User: A lysine in a loop, just ahead of a strand that a binder can pair with, marks this site on a putative tRNA (cytidine(34)-2'-O)-methyltransferase from Mycoplasmatota.

The target is: MLNIVLYEPLIPQNTGNIIRTCVGIDAKLHLIKPLGFSLDDKYLKRSGLDYFKKVSLTVYENFSLFEKVNKGHYFYFSRYGQKSYHEIDFKAFKGAVYLIFGKETTGVERTLLATNLAHVYRIPHNDKIRSLNLSNSVAIVSYEYLRQLDFNNLSKVEPDTLKGKDYLSNFKK

The starting 63-residue minibinder is: MITWSVEKKDGTYYLYKNEESPDIVIQLVYGFPEENVPDLVKKAKGSKAKLAKELRKYLKSLQ

Computed backbone of the complex, before any changes:
Amino acid sequence: MLNIVLYEPLIPQNTGNIIRTCVGIDAKLHLIKPLGFSLDDKYLKRSGLDYFKKVSLTVYENFSLFEKVNKGHYFYFSRYGQKSYHEIDFKAFKGAVYLIFGKETTGVERTLLATNLAHVYRIPHNDKIRSLNLSNSVAIVSYEYLRQLDFNNLSKVEPDTLKGKDYLSNFKK
Amino acid sequence: MITWSVEKKDGTYYLYKNEESPDIVIQLVYGFPEENVPDLVKKAKGSKAKLAKELRKYLKSLQ
Repeated sequence: MLNIVLYEPLIPQNTGNIIRTCVGIDAKLHLIKPLGFSLDDKYLKRSGLDYFKKVSLTVYENFSLFEKVNKGHYFYFSRYGQKSYHEIDFKAFKGAVYLIFGKETTGVERTLLATNLAHVYRIPHNDKIRSLNLSNSVAIVSYEYLRQLDFNNLSKVEPDTLKGKDYLSNFKK
Repeated sequence: MITWSVEKKDGTYYLYKNEESPDIVIQLVYGFPEENVPDLVKKAKGSKAKLAKELRKYLKSLQ
């Protein structure tokens, strides 16, 4: 089971974008308080309007509580990671996988990262930026996870329950 | 619709608030180590409904 964890997220638009990603890849979404936005924020509520199933997310008062409820394999993503995210062999881990991303400004709390340094990974980028946008970072790492698992639960073509794989053939003259 | 539930696991009482609307469910999780709430547990007399009520009151007082 793939789980996306946002540590103290600040910007509702990023969380809204991540909700869509989680729905599309069958990942669970976890938010660690404090949040920089209200749970009634329009970008969160609007995220439910575009889906064929009810959106769900879980919110925790702090990371310690999250850890008590959620057992599994934890991977932290930070500019301070000493290994690249692509070096993770996700196939080697049985059970729940948790991909943990930090707040837009300062990332995951430093003591938490230092305590878990062996499981902290970087998304490579040049030194002209401090980090990628939170929603982009989630998508990049989630799809590396999926790539390693050959997208087993996701259709690689337009499914027949929708337009079907040969839909574009209807547009040839 | 808002619903509440409580469970005990590994020495901690977990209080869940479920906020359901037509398009989205938001679950909020609160944790109370049993050593921090012995009087509330005693007052509930083994009733999950009473414990949830007591923990909700306590949570509100911490705001």

How do they meet?

Advisor: Every structure and binding effect here is computed, and none is measured. The binder's third strand and preceding loop form backbone hydrogen bonds with target Val55, Leu57 and Val59. Binder Glu20 makes a salt bridge with that lysine, Lys54, while binder Tyr14 rests against a target helix.

User: Each candidate changes the incumbent, the best binder so far. What verdict would you give serine in place of Thr12, glycine in place of Asp23 and methionine in place of Tyr30?

Advisor: Very unfavourable; predicted binding falls sharply. In the incumbent, Thr12 grazes target Lys68, Asp23 meets target Gly48 and Val55, and Tyr30 lies against target Glu61. The candidate has no reliable placement. Glycine may loosen the loop leading into the paired strand, but no change is isolated.

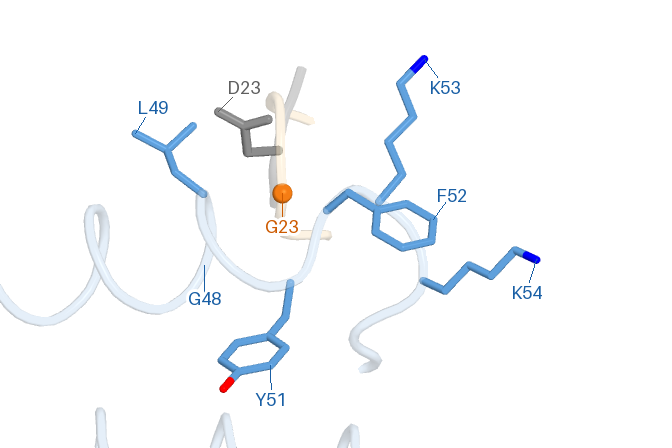
Glycine in place of Asp23 near target Gly48 and Lys54, with the old side chain gray, the new residue orange and the target blue. The close-ups each come from a single predicted structure, whose polar contacts are dashed; the text follows the consensus of the predictions, so the two can differ.

User: Summarise the consequence of glutamate in place of both Ser21 and Pro22, with serine in place of Gln27.

Advisor: Greatly reduced predicted binding. The incumbent's Ser21 hydrogen-bonds to target Lys54, Pro22 brushes it, and Gln27 lies against target Thr58. No convincing complex emerges, perhaps because the loop loses proline's rigidity and serine covers less of the target strand.

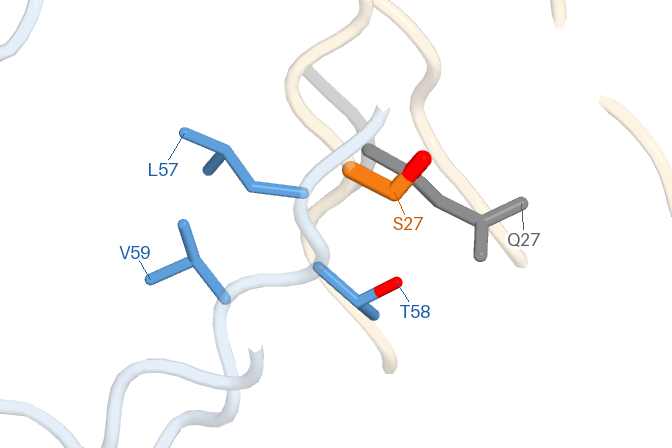
Serine in place of Gln27, beside target Leu57, Thr58 and Val59.

User: In which direction do arginine in place of Lys9 and methionine in place of Ile24 push binding?

Advisor: Upward, in the prediction, and both carry forward. On the binder's first strand, Lys9 only skims target Val69, whereas Arg9 hydrogen-bonds to the backbone of target Lys68. Binder Met24 keeps isoleucine's contact with target Val55 and also reaches Lys45. Longer reach plausibly helps at either position.

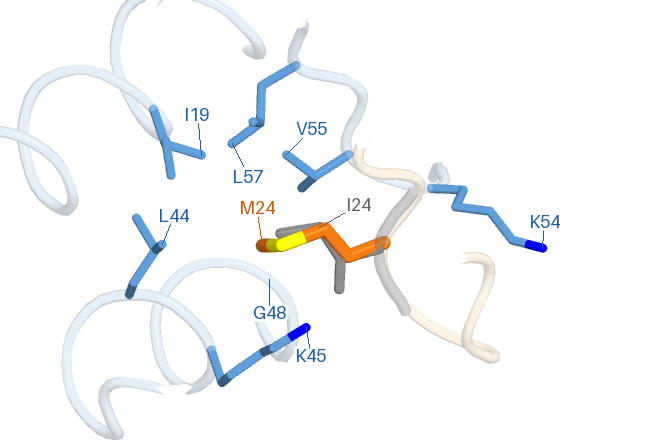
Methionine in place of Ile24, near target Lys45 and Val55.

User: Serine in place of Val25, glutamate in place of Gln27: good idea or bad idea?

Advisor: Bad idea; modelled binding drops steeply. Both incumbent residues pair with the target backbone, together spanning Val55 to Val59, and the candidate finds no dependable position. Serine favours strands less than valine does, which may weaken the pairing, though the added charge could also matter.

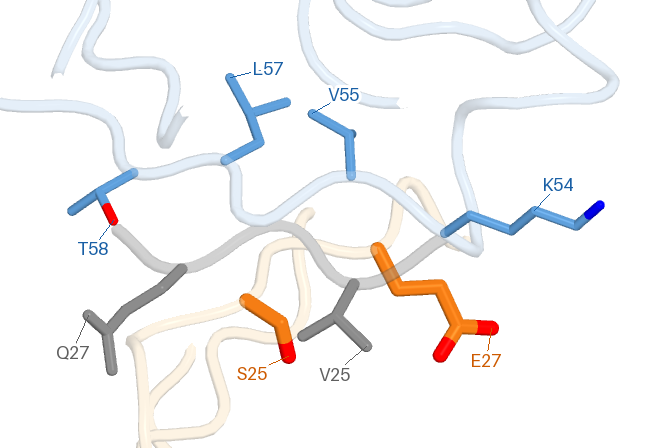
Serine in place of Val25 and glutamate in place of Gln27, along target Val55, Leu57 and Thr58.

User: Is the interaction likely to be reinforced by phenylalanine in place of Met24, methionine in place of Val25 and valine in place of Leu28?

Advisor: No, it is predicted to stay about the same, so the incumbent remains. Binder Phe24 adds contact with target Gly48. Met25 keeps the backbone pairing but leaves target Lys54, and the shorter Val28 hardly reaches target Leu39. Gains and losses may cancel.

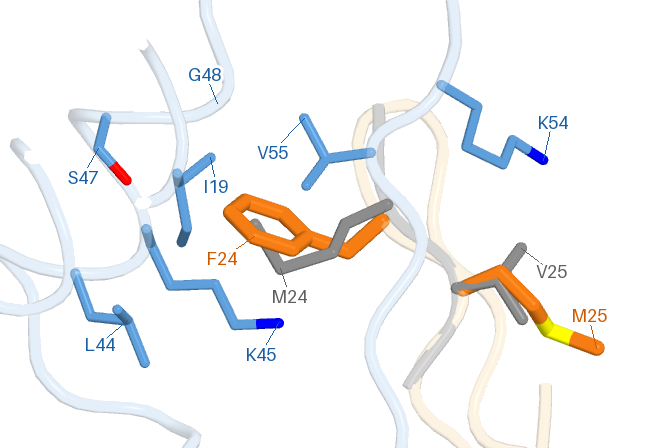
Phenylalanine in place of Met24 and methionine in place of Val25, near target Lys45, Gly48 and Val55.

User: Would glycine in place of Arg9, alanine in place of Ser21 and phenylalanine in place of Ile26 be preferred?

Advisor: No, the incumbent is expected to bind far better. Its Arg9 and Ser21 hydrogen-bond to target Lys68 and Lys54 respectively, and its Ile26 nestles against target Leu39 and Leu57. The candidate cannot be placed reliably. The ring may crowd those leucines, and glycine may destabilise the first strand.

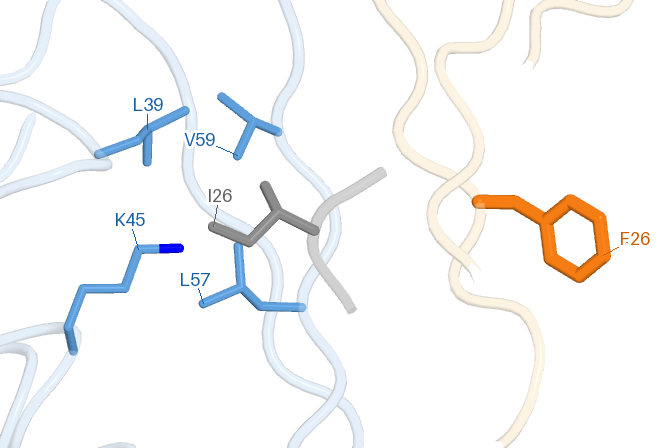
Phenylalanine in place of Ile26, laid onto the earlier design's pose near target Leu39 and Leu57.

User: What is your verdict on phenylalanine in place of Val29 and histidine in place of Tyr30?

Advisor: Strongly unfavourable for computed binding. Binder Val29 fits against target Tyr60 and Leu65, and binder Tyr30 against target Glu61. With no trustworthy complex, it is only an inference that phenylalanine is too bulky or histidine covers too little.

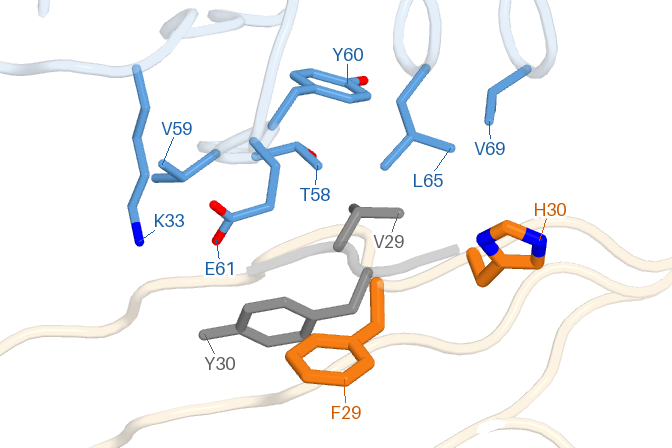
Phenylalanine in place of Val29 and histidine in place of Tyr30, near target Tyr60, Glu61 and Leu65.

User: Sum up lysine in place of Met24, tyrosine in place of Ile26 and glutamate in place of Val29.

Advisor: Much weaker predicted binding, with no settled arrangement. These nonpolar binder residues cover target Val55, Leu39, Leu57 and Leu65. Burying charges or a hydroxyl there probably costs favourable interactions with water.

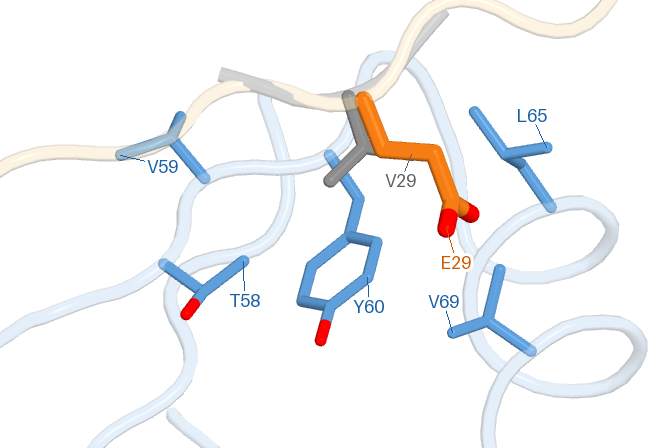
Glutamate in place of Val29, laid onto the earlier design's pose near target Tyr60 and Leu65.

User: Which way does binding go with phenylalanine in place of Tyr14, tryptophan in place of Glu20 and alanine in place of Ile26?

Advisor: Far downward, by prediction. The incumbent's Tyr14 leans on target Leu65 and Val69, but the candidate's contacts are uncertain. Phenylalanine removes only a hydroxyl, tryptophan cannot form the salt bridge to target Lys54, and alanine offers target Leu39 and Leu57 little surface. Any could contribute.

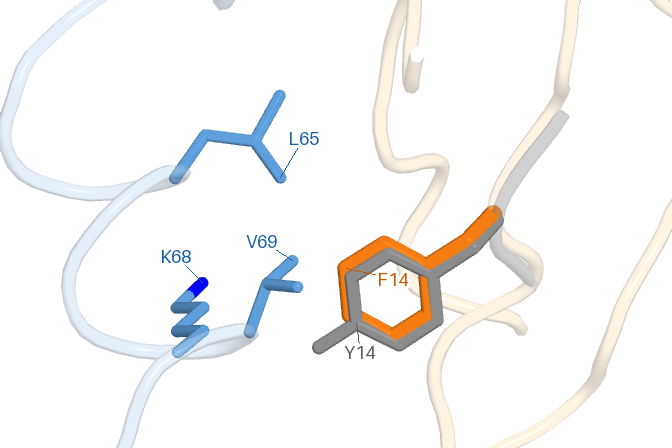
Phenylalanine in place of Tyr14, laid onto the earlier design's pose near target Leu65, Lys68 and Val69.

User: Glycine in place of Met1: good idea or bad?

Advisor: Neither, really. Modelled binding holds steady and the incumbent stays. Neither residue keeps a lasting contact with the target from this end of the binder.

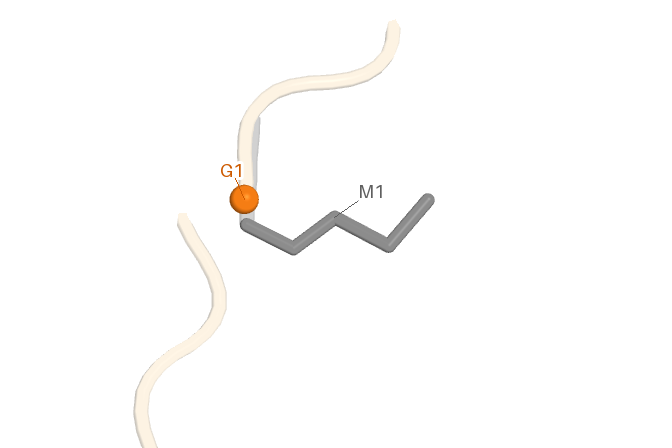
Glycine in place of Met1, with no target residue close enough to draw.

User: Are glutamine in place of Asp23 and isoleucine in place of Met24 likely to reinforce the interaction?

Advisor: No, the prediction leaves it much as it is, and neither is kept. Binder Gln23 retains the backbone bond to target Val55 and adds packing against Gly48 and Leu49. Possibly offsetting that, binder Ile24 loses target Lys45, and binder Ser21 loses its hydrogen bond to target Lys54.

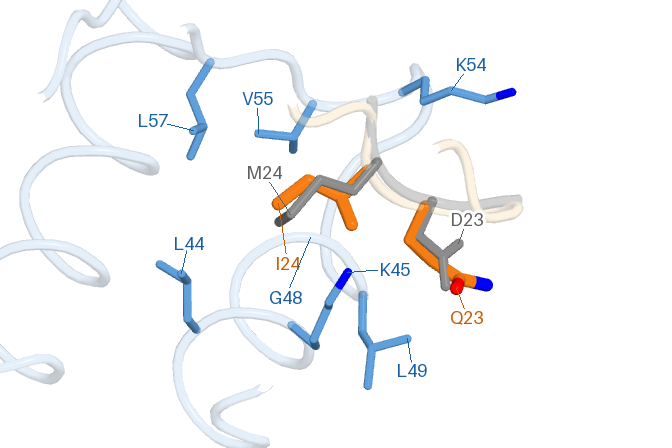
Glutamine in place of Asp23 and isoleucine in place of Met24, near target Lys45, Gly48 and Leu49.

User: Would histidine in place of both Glu20 and Asp23 be preferred over the incumbent?

Advisor: No, the incumbent is predicted to bind much better. Binder His23 preserves the backbone bond to target Val55, but His20 merely grazes target Lys54, where glutamate forms a salt bridge. Losing that charge pair is the likeliest cause, although the changes come together.

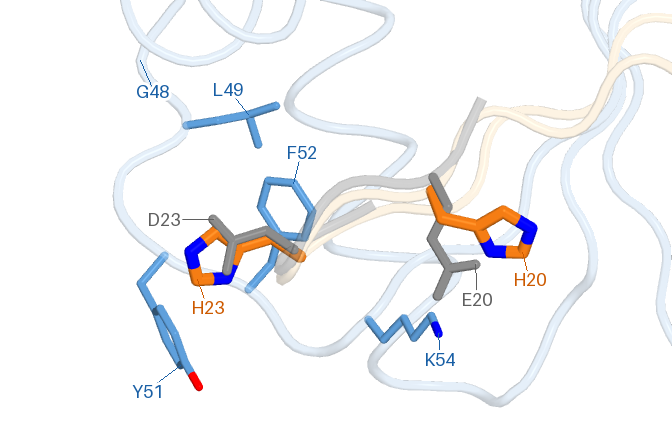
Histidine in place of Glu20 and Asp23, near target Gly48, Leu49 and Lys54.

User: How would you judge glutamine in place of Pro22, glutamate in place of Leu28 and lysine in place of Pro38?

Advisor: Favourably; predicted binding goes up, and all three carry forward. Binder Glu28 keeps leucine's contact with target Leu39 and adds a salt bridge to Lys33, apparently suiting a spot where nonpolar surface meets charge. Binder position 22 still only brushes target Lys54, and helical position 38 makes no steady contact, though replacing proline could affect the fold. The gain belongs to the set, and comes despite binder Glu19 approaching the like-charged target Asp40.

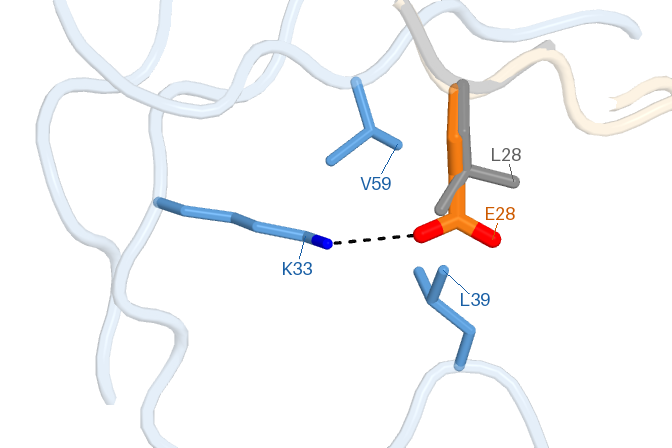
Glutamate in place of Leu28, beside target Lys33, Leu39 and Val59.

User: Summarise the effect of asparagine in place of Asp23.

Advisor: Essentially unaltered computed binding, so aspartate stays. Binder Asn23 keeps the backbone bond to target Val55 and adds contact with Gly48 and Leu49. Negative charge seems dispensable here.

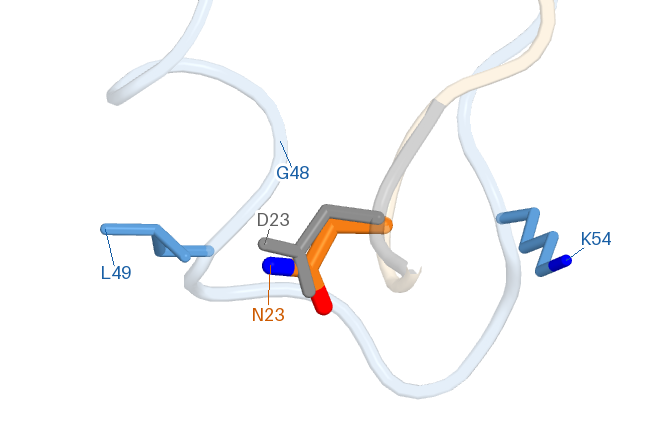
Asparagine in place of Asp23, near target Gly48, Leu49 and Lys54.

User: Where do phenylalanine in place of Ile26 and aspartate in place of Tyr30 push binding?

Advisor: Steeply downward in the prediction, leaving no credible complex. The ring may again fit poorly where isoleucine meets target Leu39 and Leu57. Aspartate would also replace tyrosine's packing on target Glu61 with a potentially repelling charge.

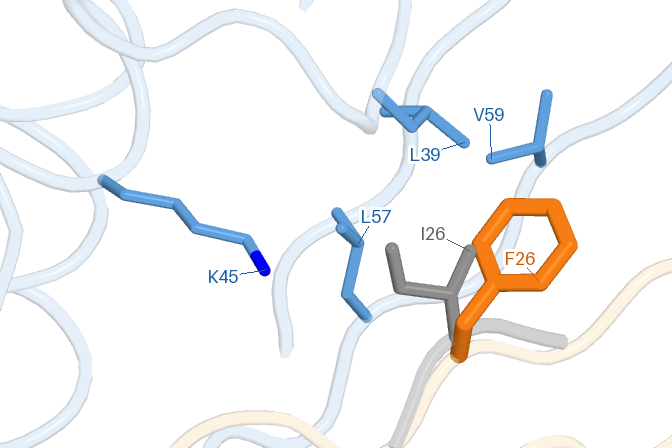
Phenylalanine in place of Ile26, near target Leu39, Leu57 and Val59.

User: Lysine in place of Asp23, glycine in place of Val25: good or bad for binding?

Advisor: Bad; expected affinity falls a long way. Both incumbent residues bond to the target strand's backbone, and the candidate has no clear placement. Flexible glycine may undo that pairing, while lysine brings positive charge near target Lys54.

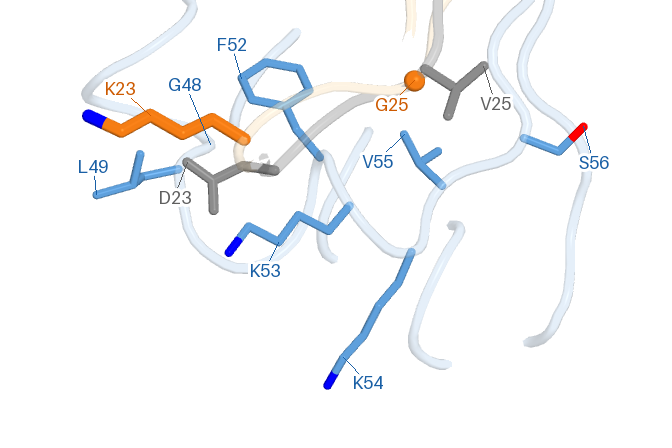
Lysine in place of Asp23 and glycine in place of Val25, near target Lys54 and Val55.

User: Is valine in place of Tyr14 likely to reinforce the interaction?

Advisor: Yes, it is predicted to, and this becomes the incumbent. Like tyrosine, Val14 rests on target Leu65 and Val69 from the binder's second strand. Binder Arg9 now hydrogen-bonds to the backbone of target Val69, binder Asp10 forms a salt bridge with target Lys71, and binder Thr12 hydrogen-bonds to target Lys68. The smaller, strand-favouring side chain probably lets its neighbours settle closer.

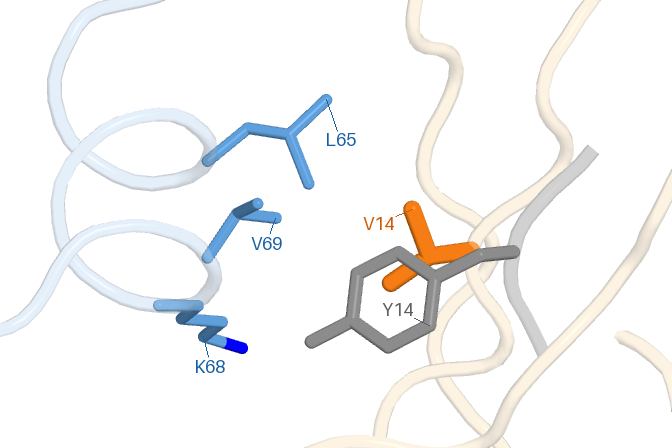
Valine in place of Tyr14, beside target Leu65, Lys68 and Val69.

User: Would lysine in place of Arg9, aspartate in place of Gln22 and threonine in place of Glu28 be preferred?

Advisor: No; neither design is predicted to bind better, so the incumbent stands. Binder Lys9 loses the bond to target Val69, Thr28 gives up the target Lys33 salt bridge and Leu39 packing, and position 22 still skims target Lys54. Binder Met24 gains target Leu57, but Val14 loses target Leu65 and Val29 loses a backbone bond to target Glu61. The contacts do not explain the even result.

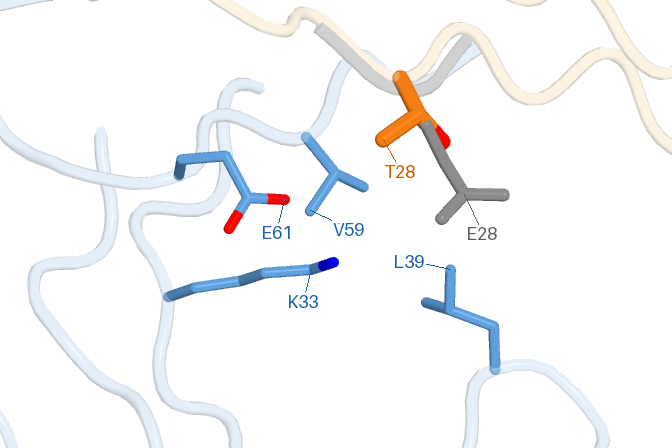
Threonine in place of Glu28, near target Lys33, Leu39, Val59 and Glu61.

User: Which design comes out best overall?

Advisor: The one carrying Arg9, Val14, Gln22, Met24, Glu28 and Lys38, predicted to bind far better than the start.

Its sequence is: MITWSVEKRDGTYVLYKNEESQDMVIQEVYGFPEENVKDLVKKAKGSKAKLAKELRKYLKSLQ

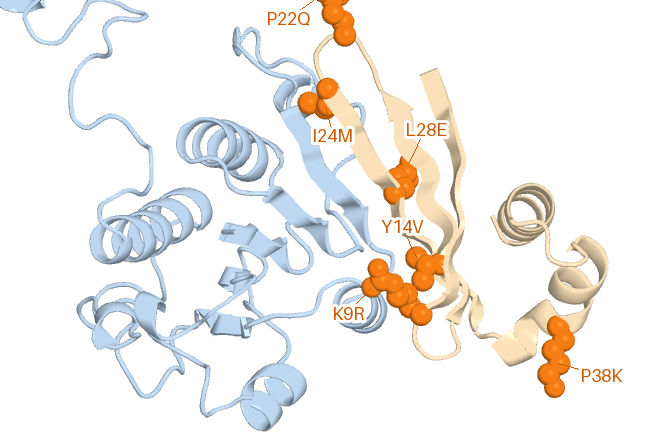
The final complex, with the target pale blue, the binder pale orange and side chains that differ from the start as orange spheres.

User: What does this target want from a binder?

Advisor: The predictions favour a strand paired with the target backbone from Val55 to Glu61. On the binder, that means nonpolar side chains at 24 and 25, compact branched ones at 26 and 29, and retaining Gln27 and Tyr30. They also favour glutamate at 20 facing target Lys54 and, most clearly, a small nonpolar valine at 14 against the target helix, with polar partners at 10 and 12 for its nearby lysines. Binder Arg9 and Glu28 suit their surroundings but appear replaceable.

The predictions disfavour glycine or serine at binder position 25, rings at 26 or 29, charge on the nonpolar patch, and losing the acid at 20, though each of these warnings rests on changes made in combination.